Shaping a nanobody against Deinococcus YqeK

An arginine on one of the target's helices lies at the heart of this site, offering both a charged tip for hydrogen bonds and a long stem to pack against. The target is YqeK, a symmetrical bis(5'-nucleosyl)-tetraphosphatase from Deinococcus, and the binder is a nanobody of 124 residues. All the structures here are computer models, and every effect on binding is predicted from their interfaces rather than measured.

Target sequence, possibly one domain of the protein: MGMDGAAWLAALQRDFPPSGTLAADVDALFAAHGREVTREHVPRVAHEALGLAQRFGVDPLAAQTAALLHDVGGIVSGARMPALCGGLGVPIVPEERQVPMLLHAKLSVVLARELYGVTDTGVLQAVRFHTTLHARPTPLDRVVFLADKLEWDQGGVPPTTPIC

Starting nanobody: QVQLQESGGGLVQAGDSLRLSCAASGRTSSIAGMGWFRQAPGKEREFVAGIGRLLGRTHYADFVKGRFTISRDNVKNTVYLQMNSLKPEDTAVYYCAAQEGFYSLSDENDYDYWGQGTQVTVSS

Co-folded model of the target and the binder:
């Protein structure tokens, strides 16, 4: 039996309704799911993304939004990600079956669109491809990718956290 | 593959209401969202309304906010567009569309399947 994706999202909406303050919402979500390393990582990525966006002329709000949301799919354990994606109708490619943690990016896009109501195509794309760049990355994609990478390289405290 | 069948178009007078339906068939479990677009003669196709499959989050183009309501019947795999207070400028072919990815509901380039369209004509 696959996980019921609609029920999972409905429970998240019920238990963690968006407040209008995205940073606080994401913090509460990670805290409730015991994701303390990610909880500390994400605000640092948002800080890096803001600085990079200012430096490279990218919309700072879009960069901050994408950075805050890039790892929210990580509230799901890697072992449960494939079944949940199946229940949500999210396709899984062979590489993701071999390395299920890659699915966190797809789950993050689902949460960004469905739970947090993100409508900006560029933000959703940057969240989707934050761990690996696609062939034609936008400046926003590059900002979010680099911010994530820099946080891990500079002070992503234990290297035991997967590249997400 | 997904097939989409629109219905409910027709000729109405300004101020009238009309309800469009779009029934999805085929691999409907792969649908992440559905939307309505419209194209008036000589104009580019434009977004009207979209709805996410899982939580039913809706998004509307600014020009229709308050007059149109999108809704979904998950059992029937059918999406509706309730159009109230119709104006002559709402005259267009209305297209139903479905997307497999959880991308923007308003970007036509993120939609994978399209219906043949249904004509809505609003006379003054």
């Amino acid at each position: 039996m696959g996980m019921d994706g609609a029920a999972w999202l409905a429970a998240l909406q019920r238990d963690f309704p968006p407040s209008g303050t995205l940073a606080a919402d994401v913090d509460a979500l990670f805290a409730a799911h015991g994701r303390e390393v990610t909880r500390e990582h994400v605000p640092r990525v948002a800080h890096e993304a803001l600085g990079l966006a200012q430096r490279f002329g990218v919309d700072p709000l879009a960069a901050q939004t994408a950075a805050l949301l890039h790892d929210v799919g990580g509230i799901v354990s890697g072992a449960r990600m494939p079944a949940l994606c199946g229940g949500l109708g999210v396709p899984i490619v062979p590489e993701e079956r071999q390395v299920p943690m890659l699915l966190h990016a797809k789950l993050s896009v689902v949460l960004a669109r469905e739970l947090y109501g993100v409508t900006d195509t560029g933000v959703l794309q940057a969240v989707r491809f934050h761990t690996t760049l696609h062939a034609r990355p936008t400046p926003l994609d590059r900002v979010v990718f680099l911010a994530d990478k820099l946080e891990w390289d500079q002070g992503g405290v234990p290297p035991t956290t997967p590249i997400c | 593959q997904v097939q989409l069948q629109e219905s409910g178009g027709g000729l109405v007078q300004a101020g009238d209401s009309l309800r469009l339906s779009c029934a999805a068939s085929g691999r409907t479990s792969s649908i992440a969202g559905m939307g309505w677009f419209r194209q008036a003669p000589g104009k580019e196709r434009e977004f009207v309304a979209g709805i996410g499959r899982l939580l039913g989050r809706t998004h509307y183009a600014d020009f229709v906010k308050g007059r149109f309501t999108i809704s979904r019947d998950n059992v029937k795999n059918t999406v509706y567009l309730q159009m109230n207070s119709l104006k002559p400028e709402d005259t267009a072919v209305y297209y139903c569309a479905a997307q497999e990815g959880f991308y923007s509901l308003s970007d036509e380039n993120d939609y994978d399947y399209w219906g043949q369209g249904t004509q809505v004509t609003v006379s003054s």

Residues are numbered sequentially along each chain, not by an antibody scheme. The arginine is the target's Arg113. At the start it forms hydrogen bonds with the binder's Gln99 and the backbones of Ala32 and Tyr103, while the binder's Phe102 and Leu105 rest against it. On one side, the binder's CDR2 loop covers the target's Leu9, Gln13 and Glu114. On the other, CDR3 reaches the target's Thr119 and Thr121. Each variant makes one swap in the running best and is compared with it.

We begin with D107T in CDR3, which is predicted neither to help nor to hurt binding. The binder's Asp107 only grazes the target's Thr121, whereas threonine forms a hydrogen bond with it. A bond on an exposed edge competes with water, which may be why it brings no net gain. The starting design remains the running best.

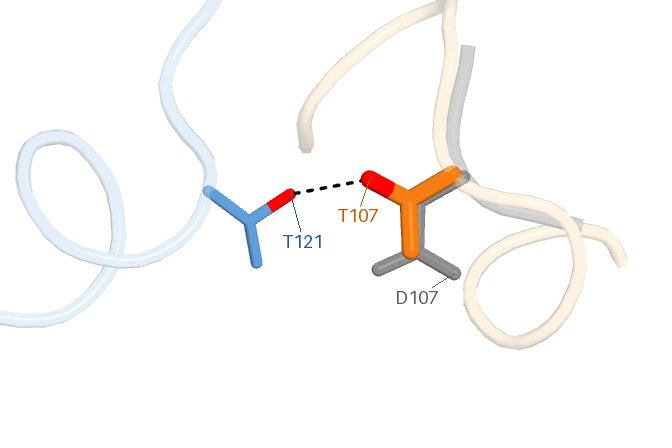
D107T beside the target's Thr121, with the old side chain in gray, the new one in orange and target residues in blue. Only one of the repeated predictions is pictured each time, with dashes for its possible hydrogen bonds; the description keeps to bonds found in a majority of the models.

D110Y, also in CDR3, likely makes a far better binder than the running best. The binder's Asp110 hardly reaches the target's Thr121, but tyrosine packs against it. A broad ring can cover a threonine's methyl group as a short carboxylate cannot, a plausible source of the gain. Tyr110 is carried forward.

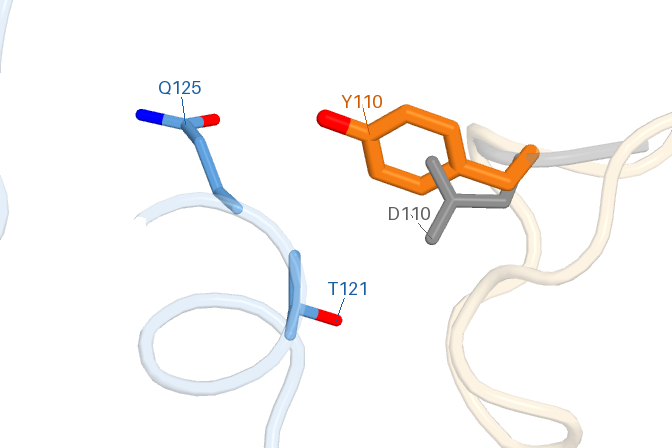
D110Y with the target's Thr121 and Gln125.

Introduced into the running best, G52N produces a large predicted loss in binding. The binder's Gly52, in CDR2, lightly brushes the target's Arg113 and Glu114. With asparagine the model finds no reliable binding arrangement, so there are no new contacts to read. Space may be too limited here for an amide side chain, and glycine stays.

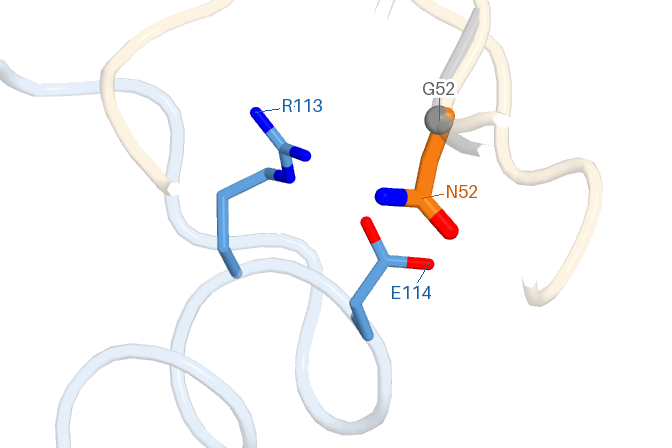
G52N laid onto the earlier design's pose, with the target's Arg113 and Glu114.

With the neighboring swap R53S, modelled binding is preserved. The binder's Arg53 donates a hydrogen bond to the backbone of the target's Leu88, while serine makes only slight contact with the target's Glu114. A backbone hydrogen bond from the binder's Leu54 to Glu114 disappears too. Neither bond seems essential in this setting, but nothing is gained, so Arg53 is retained.

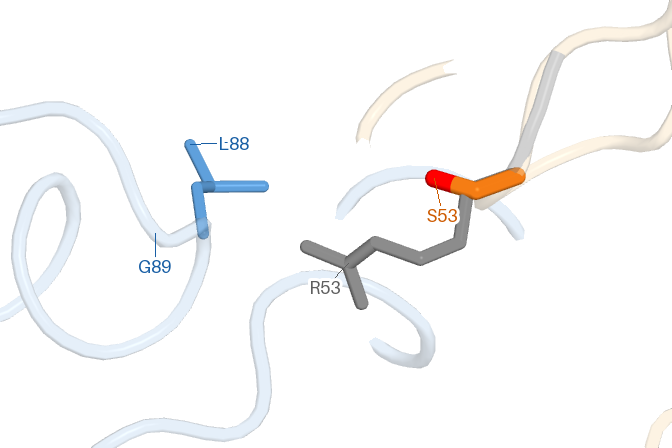
R53S with the target's Leu88 and Gly89.

The expectation for S104T is that it greatly weakens binding. The binder's Ser104, in CDR3, forms a hydrogen bond to the backbone of the target's Thr119 and sits against Thr121. Threonine keeps the hydroxyl, yet the variant cannot be placed with confidence. Its extra methyl group probably does not fit, a reminder that a conservative swap can be drastic in close quarters. Serine stays.

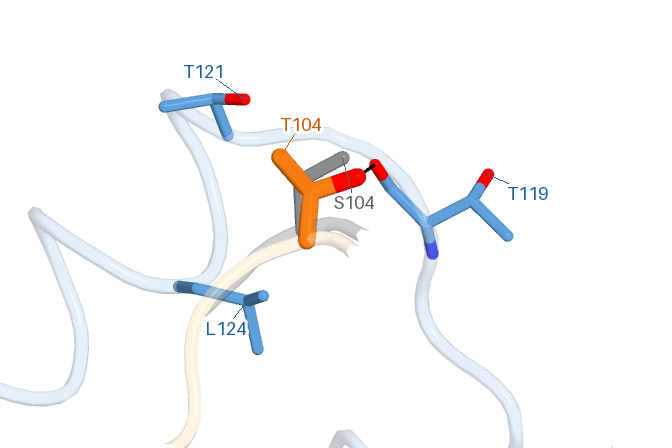
S104T with the target's Thr119, Thr121 and Leu124.

Next comes D107L, which is computed to hurt binding badly. In the running best, which now carries Tyr110, the binder's Asp107 forms a hydrogen bond with the target's Thr121. Leucine cannot make that bond, and no dependable complex emerges. Since threonine was tolerated earlier, the position seems to need a small polar group more than a negative charge. Asp107 is kept.

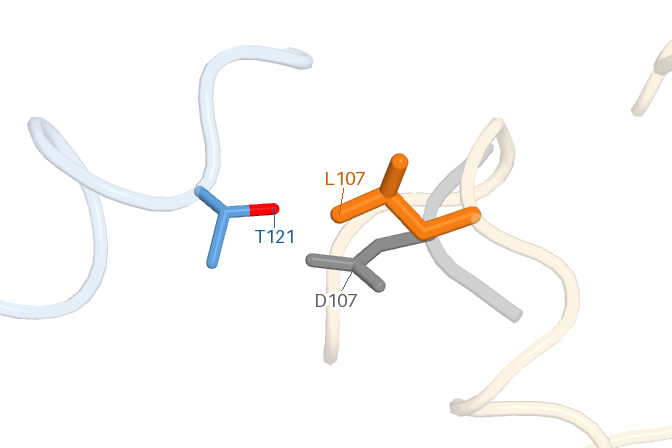
D107L beside the target's Thr121.

F102M likely gives a much poorer binder than the running best. The binder's Phe102, in CDR3, lies against the target's Val90, Val110, Arg113 and Glu114, while the methionine variant has no convincing placement. Both side chains are hydrophobic, so the inference is that shape matters: a flat, rigid ring may fill the space among the valines and the charged residues' stems better than a flexible chain. Phenylalanine remains.

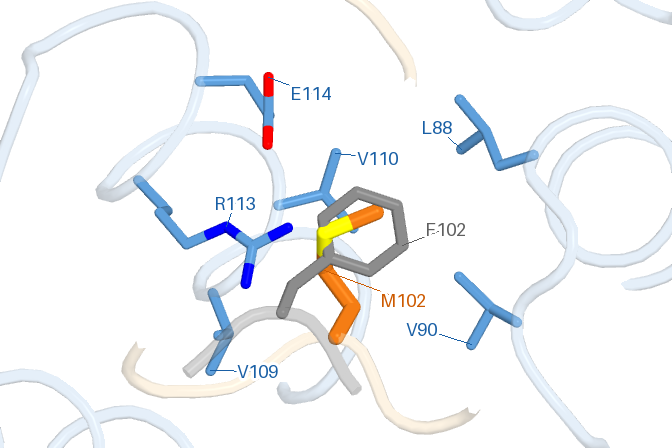
F102M with the target's Leu88, Val90, Val109, Val110, Arg113 and Glu114.

Placed in CDR1, G33D brings a steep drop in predicted binding. The binder's Gly33 just touches the target's Arg113, so an aspartate might seem well placed for a salt bridge. Instead, the model settles on no trustworthy arrangement. An added side chain may crowd the groups that already hold the arginine, or distort the loop. The swap is dropped.

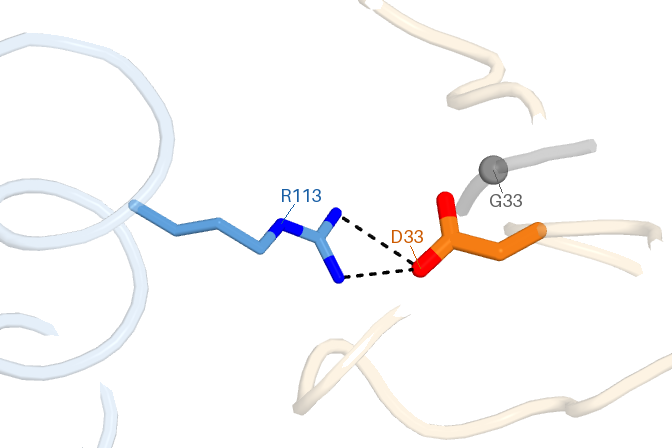
G33D beside the target's Arg113.

With A32R, one position earlier, computed binding is greatly enhanced. The binder's Ala32 bonds to the target's Arg113 through its backbone. Arginine keeps that link and adds a hydrogen bond to the backbone of the target's Leu88. Elsewhere, the binder's Phe102 trades its contact with Arg113 for one with Leu88, Ser104 gains packing against the target's Thr119, and Leu54 loses its backbone bond to the target's Glu114. The long side chain probably helps by tethering CDR1 to another part of the site, though the rearrangement may contribute. Arg32 joins Tyr110 in the running best.

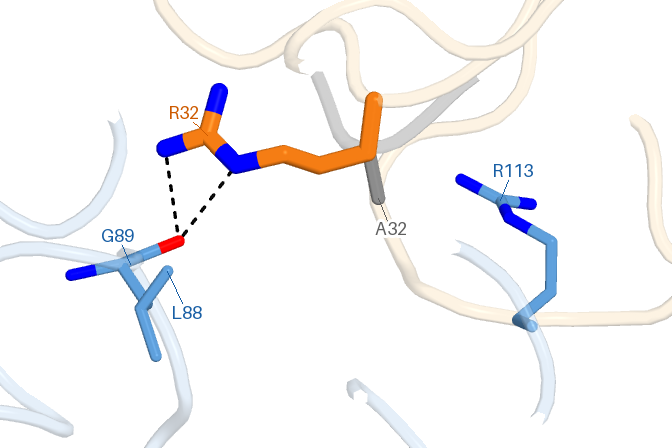
A32R with the target's Leu88, Gly89 and Arg113.

We can expect G33Q to weaken binding severely. In place of the light touch of the binder's Gly33 on the target's Arg113, glutamine leaves the complex without a credible model. A neutral side chain fares as poorly as the acidic one, which points to a lack of room, or a need for glycine's backbone freedom, rather than to charge. Gly33 stays.

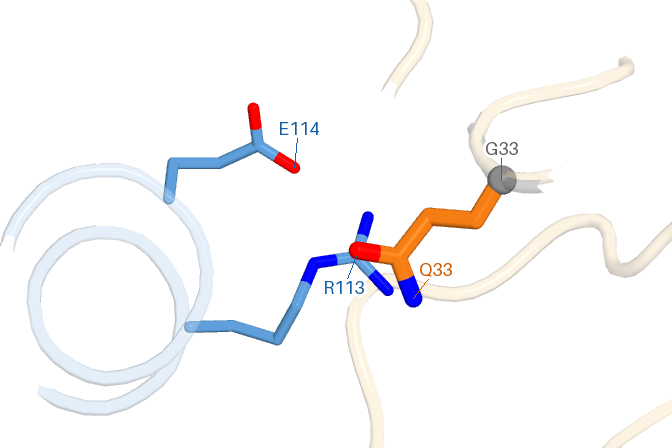
G33Q laid onto the earlier design's pose, with the target's Arg113 and Glu114.

When G52S is evaluated, it neither raises nor lowers predicted binding. Where the binder's Gly52 merely skims the target's Arg113 and Glu114, serine forms a hydrogen bond with Glu114. Meanwhile the binder's Arg57 loses its bond to the backbone of the target's Leu115 and its packing against Tyr116, so gains and losses may cancel. There appears to be room for serine here, though not for asparagine. The running best keeps glycine.

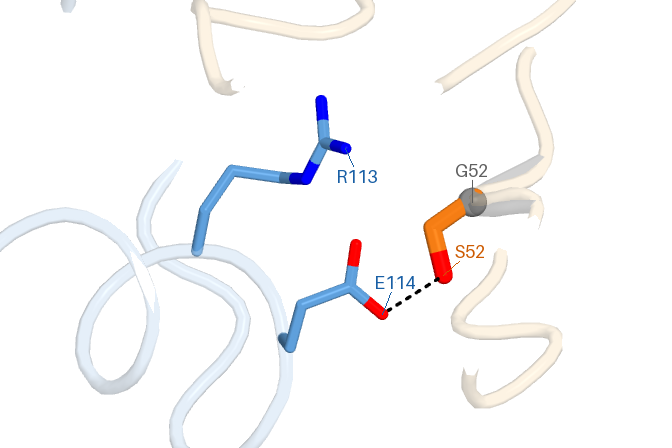
G52S with the target's Arg113 and Glu114.

L55F in CDR2 likely yields a far weaker binder than the running best. The binder's Leu55 nestles among the target's Leu9, Gln13, Glu114 and Leu115, and its backbone bonds to Glu114. With phenylalanine, the nanobody's position becomes uncertain. Leucine presumably fills this recess already, leaving no space for a longer, stiffer group, and it is retained.

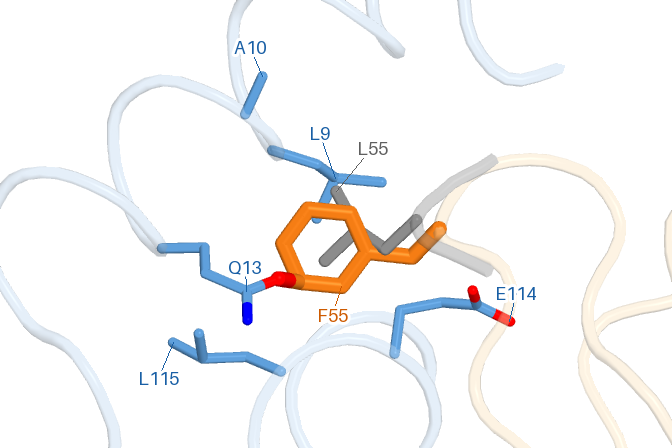
L55F with the target's Leu9, Ala10, Gln13, Glu114 and Leu115.

Introduced into CDR3, G101Q causes a large loss in modelled binding. The binder's Gly101 makes only faint contact with the target's Arg113, and glutamine reaches out to pack against the target's Pro91. The binder's Phe102 regains contact with Arg113, Ser104 exchanges packing on the target's Thr119 for a hydrogen bond to Thr121, and Arg57 loses contact with the target's Tyr116. These shifts do not clearly explain so large a loss; perhaps the loop needs glycine's flexibility. Gly101 stays.

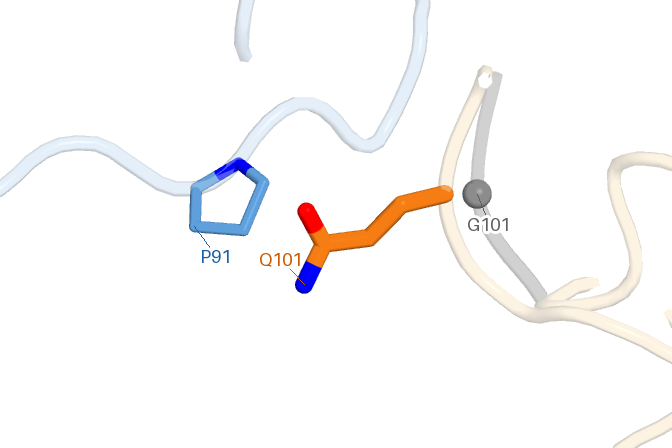
G101Q with the target's Pro91.

With Y103Q, also in CDR3, predicted binding is sharply diminished. The binder's Tyr103 bonds to the target's Arg113 through its backbone, glutamine does the same, and the binder's Phe102 again picks up contact with Arg113. The contacts therefore do not account for the result. The ring may support the loop's shape, and tyrosine is kept.

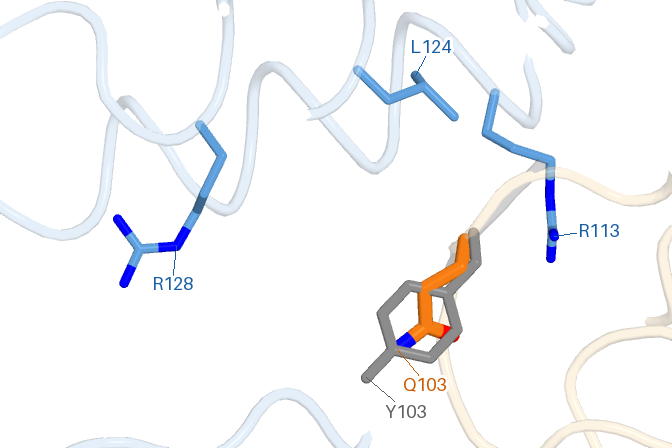
Y103Q with the target's Arg113, Leu124 and Arg128.

S104E is expected to weaken binding greatly. The binder's Ser104 now lies against both Thr119 and Thr121 of the target, still bonded to the backbone of Thr119. Glutamate is longer and cannot donate that bond, and it gives no reliable complex. Together with the threonine result, this suggests a slot that takes little more than serine, which remains in place.

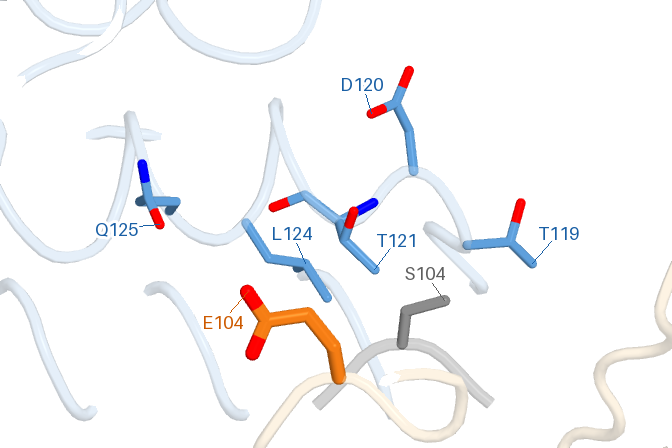
S104E with the target's Thr119, Asp120, Thr121, Leu124 and Gln125.

Back in CDR2, L54F is predicted to help binding. In the running best, the binder's Leu54 packs only against the target's Leu9. Phenylalanine spreads across the target's Ala6, Leu9, Leu88 and Glu114, and the backbone hydrogen bond to Glu114 returns. This largely hydrophobic patch seems wide enough to reward a ring, unlike the recess around the binder's Leu55. Phe54 is carried forward.

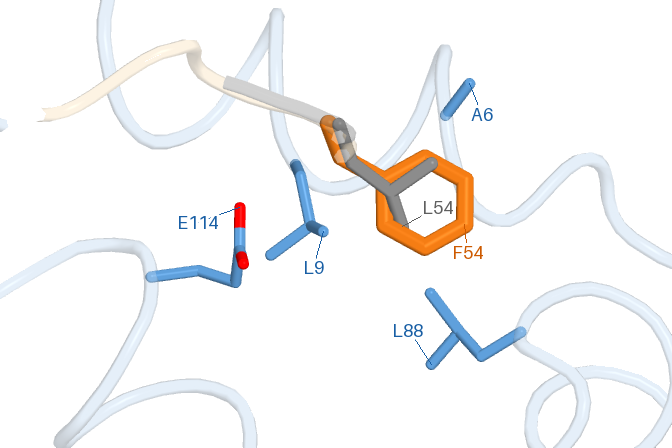
L54F with the target's Ala6, Leu9, Leu88 and Glu114.

The overall best design combines D110Y, A32R and L54F. It is predicted to bind far better than the starting nanobody, and its interface is modelled with confidence.

Its sequence is: QVQLQESGGGLVQAGDSLRLSCAASGRTSSIRGMGWFRQAPGKEREFVAGIGRFLGRTHYADFVKGRFTISRDNVKNTVYLQMNSLKPEDTAVYYCAAQEGFYSLSDENYYDYWGQGTQVTVSS

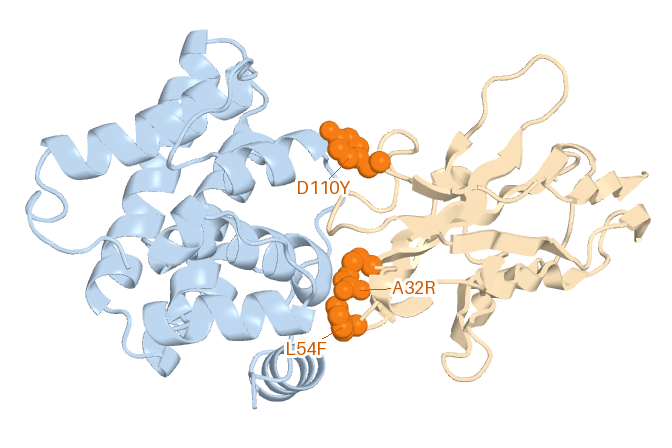
The whole final complex, with the target in pale blue, the binder in pale orange and the side chains that differ from the start as orange spheres.

For this target, the predictions favor a binder that preserves the close fit around the target's Arg113 and Glu114 while reaching further at the edges. The binder's core needs an aromatic ring at 102, leucine at 55, serine at 104 and tyrosine at 103. Its Arg57, His59, Gln99 and Leu105 also make contacts, but their importance is untested. At the edges, the models prefer arginine at binder position 32 to reach the backbone of the target's Leu88, phenylalanine at 54 to cover the patch around the target's Leu9, and tyrosine at 110 against the target's Thr121, with a small polar residue at 107.

The predictions argue against replacing the binder's glycines at 33 and 101, going beyond serine at 52, enlarging 55 or 104, putting leucine at 107, and removing the rings at 102 and 103. An extra hydrogen bond alone is no promise of improvement. The favored swaps add reach where there appears to be room, while leaving the tight places as they are.